# Recognition of an SDR family oxidoreductase by a helical minibinder

The site on this target, an SDR family oxidoreductase, posed a mixed chemical problem. Aromatic and aliphatic side chains lay among charged residues and exposed backbone groups, many of them on loops. A binder had to cover the nonpolar surface while compensating polar groups for the water they lost.

Target sequence: MQSIKGQVALITGASKGIGLATAEKFANEGANLVLVARSKELLNNVTEKLTTYGVNVINVPADLTKPEEVERVFKVLKDYFQRLDILVNNAGRGIFNYIENGSPKEWKEVIDLNLTGLIYCTHLAVKMMIPRRSGHIVNISSVAGRVGIPGWSVYCATKWAVIGFSESIRKELIKYNIRVTVIEPGVVATEWGENMPEEWIKSRGAMKALKAHDIAEAIYYAVTQPEHVSVNELLIRPSEQER

Starting binder, 70 residues: SEAEAQMLFYLEALMVIFNETMEYLEEELVIHETADDVDQDAIERVKQAMEQQKENTEVLAKAIIEIYSQ

A model of the two together, with the target as the first chain:
Amino acid sequence: MQSIKGQVALITGASKGIGLATAEKFANEGANLVLVARSKELLNNVTEKLTTYGVNVINVPADLTKPEEVERVFKVLKDYFQRLDILVNNAGRGIFNYIENGSPKEWKEVIDLNLTGLIYCTHLAVKMMIPRRSGHIVNISSVAGRVGIPGWSVYCATKWAVIGFSESIRKELIKYNIRVTVIEPGVVATEWGENMPEEWIKSRGAMKALKAHDIAEAIYYAVTQPEHVSVNELLIRPSEQER
Amino acid sequence: SEAEAQMLFYLEALMVIFNETMEYLEEELVIHETADDVDQDAIERVKQAMEQQKENTEVLAKAIIEIYSQ
Repeated sequence: MQSIKGQVALITGASKGIGLATAEKFANEGANLVLVARSKELLNNVTEKLTTYGVNVINVPADLTKPEEVERVFKVLKDYFQRLDILVNNAGRGIFNYIENGSPKEWKEVIDLNLTGLIYCTHLAVKMMIPRRSGHIVNISSVAGRVGIPGWSVYCATKWAVIGFSESIRKELIKYNIRVTVIEPGVVATEWGENMPEEWIKSRGAMKALKAHDIAEAIYYAVTQPEHVSVNELLIRPSEQER
Repeated sequence: SEAEAQMLFYLEALMVIFNETMEYLEEELVIHETADDVDQDAIERVKQAMEQQKENTEVLAKAIIEIYSQ
């Protein structure tokens, strides 16, 4: 296994859930971090905590649906660290509507966050990684990237697109020694039970769901493989989930 | 049964999406509550969306629990 100590990782959606757990794992393993999310307040709290791990941590509050804000994230990253080793594209949101309902504005927002912003972050990261002939891009998809779910068509479309996009750029980037991994998590308990019904918290489903930490360990496994090993896709489910 | 397994898969995938939706709304609430120019109408709209999502999650959880009890 290769160490990530001293490497620079940019994590989107870093203030909660999988993104936060990944930032914690990477900081504990000695990586320096650029944390991206929309809330300055939440990012400052995470940054203060992770700085105590003895690594360099900065944050950039940003709305990734806006190209100029994505550009600003990478300017700050380049000015501060002058390198990028790992990009974790985790930011995302859902939207529920049957196709006969809905709002083009909301559809566009979901597409721009889950897909367009991810693509632009990847573009800028790759421009930093190619001259170094080194890097790793980790894209967080979902079980919804493999199946259509009634009422969630636009969300599923974005998660399916991430898988296809990842496969295409992985082949393009082989010649630059840049690896691309797609993580496809199943049900993840977001360590919070407070937004869940009491019946769910007491149920078998809540006790058997993945933790955000389980996904962070999978990401860490992927980015610590020897250079000749490429983890292309990781499908991770609770052991009791049939599919 | 195959049909029950397929239904359970879809309902559990929905729970993933609902958790992500709630996380997004919680962040949005903090953004509005800590803005220099506080927009009380936006705060109320986000709180209403969060309450609706909580209700949706309760319905989903009950459906999942019912399937597990069969």

The binder laid its first helix along the site, while its second helix met the target around P197 and W200. All structures and binding effects described here were computed, and none was measured.

## F to I at position 9, E to K at position 27, E to V at position 28

All told, this variant was predicted to bind far more weakly than the starting design, which was retained. All three positions lay on the first helix. Binder F9 had rested against target V143, V147 and R243, binder E27 had formed a salt bridge with target R38, and binder E28 had grazed that arginine. The variant could not be placed reliably on the target. Charge repulsion was a plausible cause, but this variant alone could not apportion the loss.

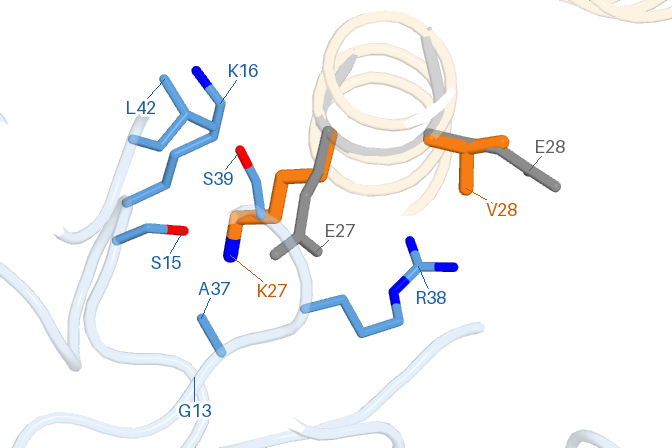
E to K at position 27 and E to V at position 28, overlaid on the earlier pose near target R38 and S39, with old side chains gray, new ones orange and target residues blue. These views use one predicted model apiece and draw its polar contacts as dashes; the description keeps to bonds found in a majority of the models.

## E to R at position 4, E to K at position 58

Introducing these replacements raised the predicted affinity, and both were carried forward. Binder position 4 had no lasting contact before or after, and position 58, on the second helix, stayed against target P197. Elsewhere, binder E12 gained contact with target V187 and Q241. The local contacts did not explain the gain, and neither charge reversal could be credited alone.

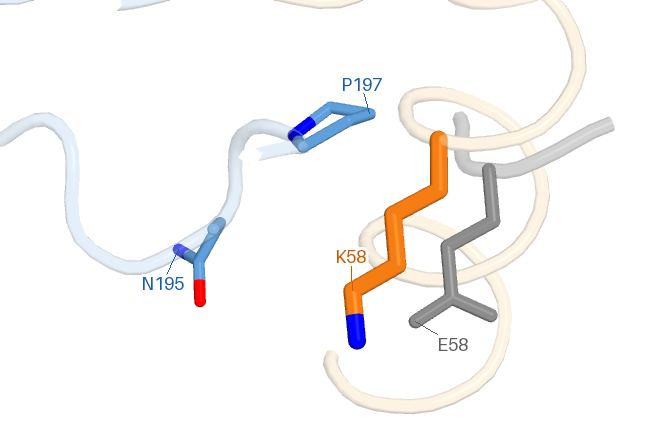
E to K at position 58, beside target N195 and P197.

## E to Q at position 12, N to D at position 19

Introduced into the best design so far, this pair produced a loss in predicted binding and was dropped. Binder Q12 kept the glutamate's packing and added a hydrogen bond to target Q241. Binder N19 had hydrogen-bonded to the backbone of target V188, whereas D19 turned to target W192, W200 and R204. The new polar bonds apparently did not repay the rearrangement, though either replacement could have been responsible.

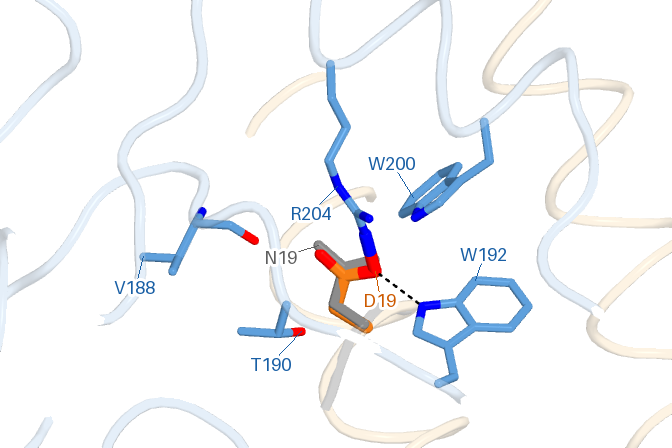
N to D at position 19, among target V188, W192, W200 and R204.

## I to F at position 17, K to E at position 58

This variant's computed affinity was far lower than that of the best design so far, and it was set aside. Binder I17 had fitted against target A144, W152 and Y155. F17 kept only W152 of these and reached toward target G94, I95 and F96, suggesting that the ring was too bulky for the original niche. Binder position 58 still touched target P197, but its return to glutamate may also have contributed.

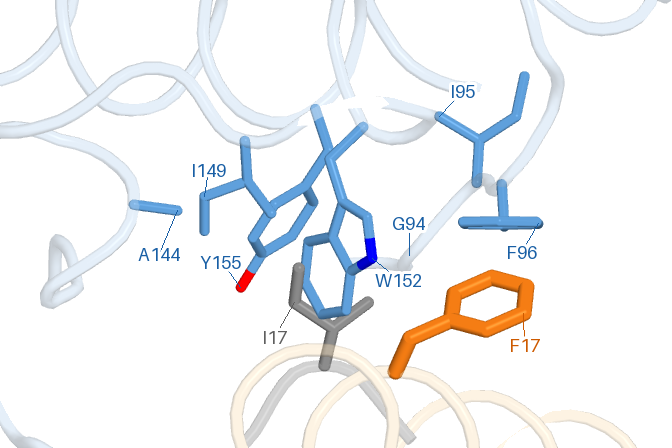
I to F at position 17, among target F96, A144, W152 and Y155.

## Y to E at position 10

Once this replacement was made, the binder was predicted to grip more tightly than the best design so far, and E10 was kept. Binder Y10 had only brushed target G148, whereas E10 lay against target V147 and I149. No salt bridge appeared, so the benefit may have come from a slimmer side chain settling its methylene groups onto the loop.

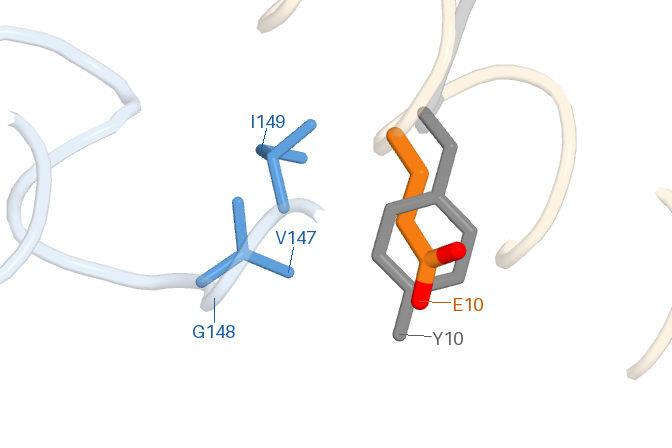
Y to E at position 10, beside target V147, G148 and I149.

## F to Q at position 18, L to S at position 60, Y to E at position 68

With these replacements introduced, the predicted affinity rose, and all three were carried forward. Binder Q18 gave up the phenylalanine's contact with target W152, and position 60 had no persistent contact with either side chain. Binder E68 formed a salt bridge with target R204, where the tyrosine had by then been disengaged. That pairing offered a plausible explanation, although it was not tested alone.

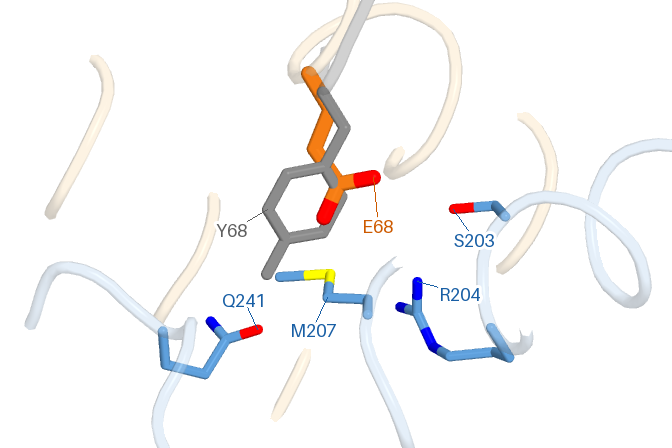
Y to E at position 68, near target S203, R204 and M207.

## V to W at position 30

Overall, this variant was predicted to bind more weakly, so valine stayed. Binder W30 met the same target residues as V30, namely E41 and L42, while binder E12 lost its hold on target V187. The indole found no new partner, and its bulk may have shifted the helix.

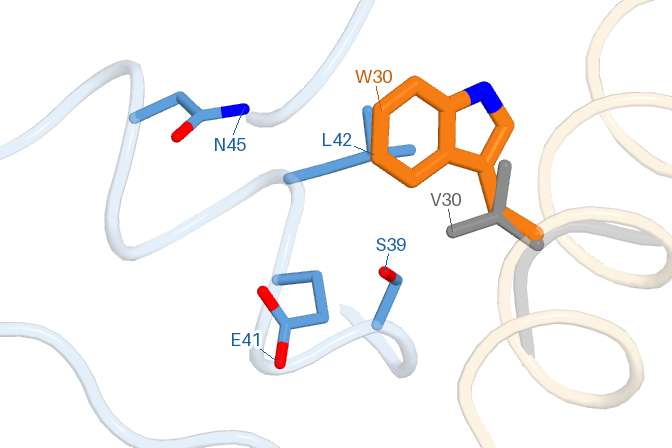
V to W at position 30, beside target E41 and L42.

## L to F at position 14

Introducing phenylalanine lowered the modelled affinity, and leucine was retained. Binder F14 preserved the packing against target I149 and W152 and added F96. However, binder E20 lost a salt bridge with target K159, suggesting that room for the ring came at a cost further along the helix.

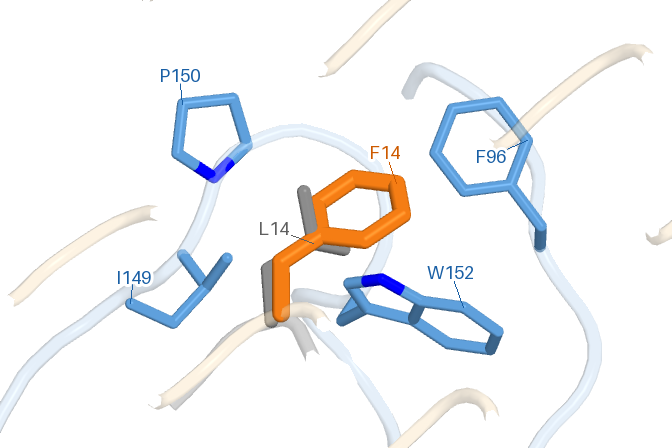
L to F at position 14, among target F96, I149 and W152.

## I to A at position 17

Placed in the best design so far, alanine produced no net change in predicted binding and was not adopted. Binder A17 still touched target W152 and Y155 but no longer reached A144 or I149. Completely filling this niche therefore seemed unnecessary.

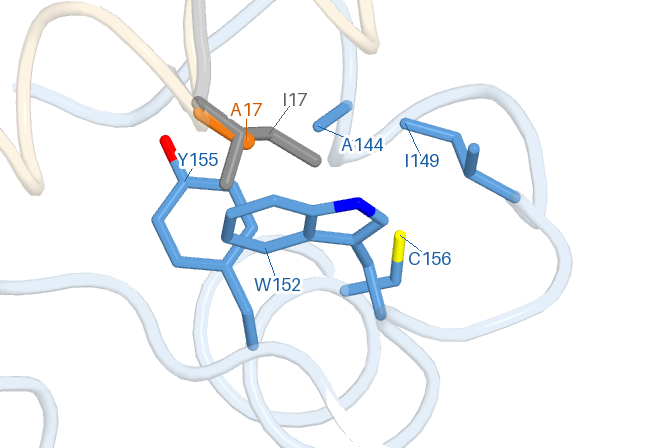
I to A at position 17, among target A144, I149, W152 and Y155.

## M to Y at position 22

This variant's predicted affinity was about the same as that of the best design so far, and methionine remained. Binder M22 had no stable partner at this stage, whereas Y22 leaned on target W192. Binder E23 meanwhile lost contact with target K16, so small gains and losses may have cancelled.

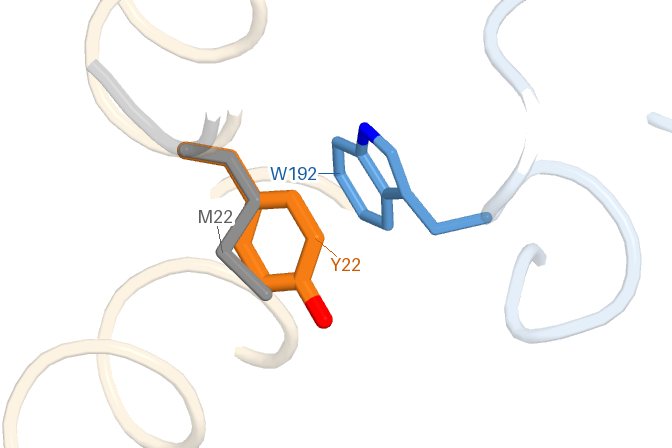
M to Y at position 22, beside target W192.

## E to D at position 28

With aspartate in place, the binder was expected to grip about as tightly as before, and glutamate stayed. Binder D28 made a salt bridge with target R38, which E28 had scarcely reached. That arginine already paired with binder E27, perhaps leaving little for another carboxylate to gain.

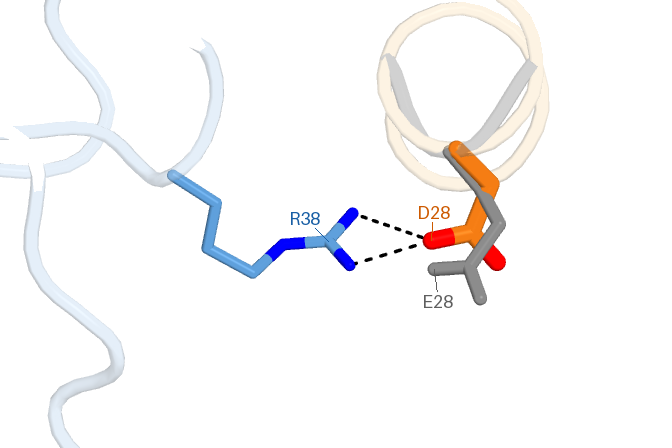
E to D at position 28, beside target R38.

## E to K at position 27

With lysine introduced alone, the predicted affinity fell steeply, and the replacement was rejected. Binder E27 had paired with target R38, accepted hydrogen bonds from the backbone of R38 and S39, and rested against L42. Lysine could not accept those bonds and would have brought positive charge toward the arginine. As with the earlier variant containing K27, no dependable bound arrangement emerged, suggesting that this reversal could have accounted for that loss too.

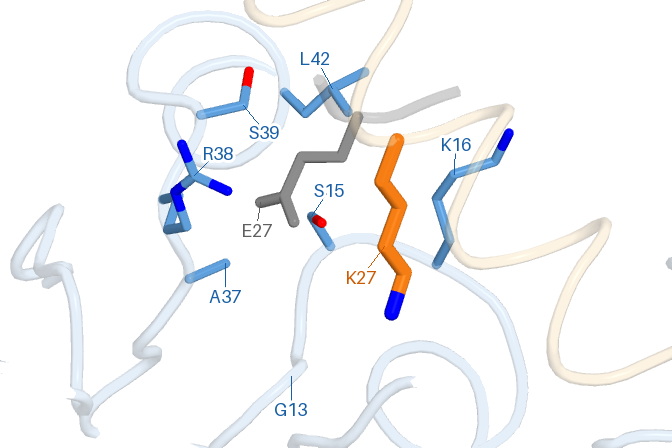
E to K at position 27, near target R38, S39 and L42.

## N to S at position 19

On balance, this variant was predicted to bind no differently, and asparagine was kept. Binder S19 retained contact with target W192 but lost the packing on T190 and the hydrogen bond to the V188 backbone. That bond thus seemed dispensable, and its loss alone was unlikely to explain the earlier result with D19.

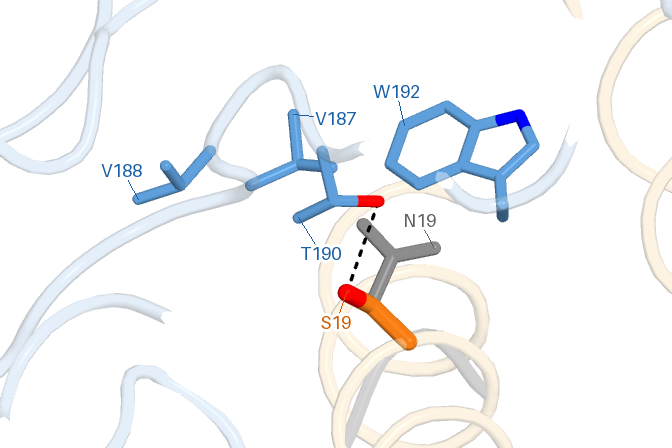
N to S at position 19, near target V188, T190 and W192.

## Q to F at position 18

Restoring phenylalanine raised the predicted affinity, and the replacement was kept. Binder Q18 had lacked a regular partner, whereas F18 lay against target W192. Binder M15 joined it there, and binder L11 reached target W200, probably improving the burial of both tryptophans. The earlier joint gain may therefore have come despite the glutamine.

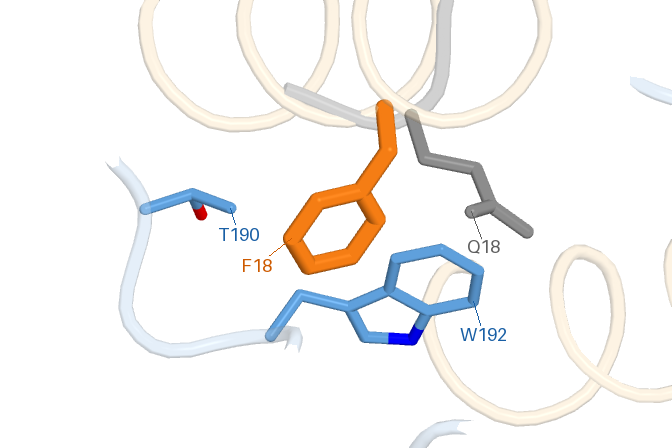
Q to F at position 18, beside target T190 and W192.

## Q to Y at position 6

Introduced into the best design so far, tyrosine left predicted binding essentially unchanged and was not retained. Binder Q6 had hydrogen-bonded to target R243, and Y6 packed against it instead. The two interactions appeared roughly equivalent here.

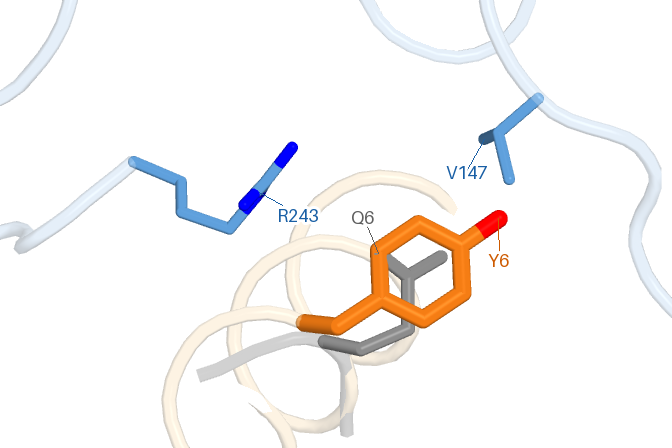
Q to Y at position 6, beside target V147 and R243.

## The resulting design

The best design overall was the variant with F18 restored, and it was predicted to bind far more strongly than the start. It carried E to R at position 4, Y to E at position 10, E to K at position 58, L to S at position 60 and Y to E at position 68.

Final sequence: SEARAQMLFELEALMVIFNETMEYLEEELVIHETADDVDQDAIERVKQAMEQQKENTKVSAKAIIEIESQ

Its interface was modelled with confidence. In this complex, binder S60 hydrogen-bonded to target W152 and the backbone of P150, while the salt bridge from binder E68 was no longer seen, leaving the source of their shared gain uncertain.

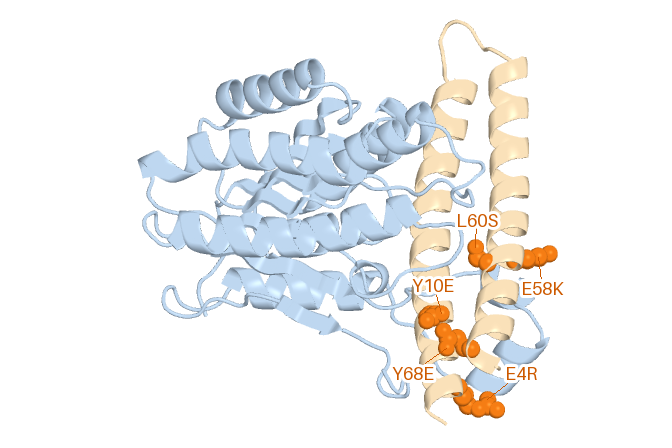
The whole final complex, with the target pale blue, the binder pale orange and side chains that differ from the start as orange spheres.

## What this target wanted from a binder

The predictions favored a first helix combining polar anchors with nonpolar packing. The clearest preference was for glutamate over lysine at binder position 27, facing target R38 and the adjoining backbone. Binder E20 against target Y155 and K159, and binder F9 against target V143 and V147, also belonged to the interface, though neither was tested alone.

In the nonpolar stretch, the predictions favored phenylalanine at binder position 18, against target W192, leucine at 14, and isoleucine or alanine at 17. They also preferred glutamate to tyrosine at binder position 10 and valine to tryptophan at 30. Binder R4 with K58, and S60 with E68, were supported only in combination.

Binder positions 6, 19, 22 and 28 each tolerated a replacement without predicted benefit. The changes to avoid were positive charge at 27, larger rings at 14, 30 and possibly 17, and Q12 combined with D19. An added local contact was not, by itself, a reliable sign of stronger predicted binding.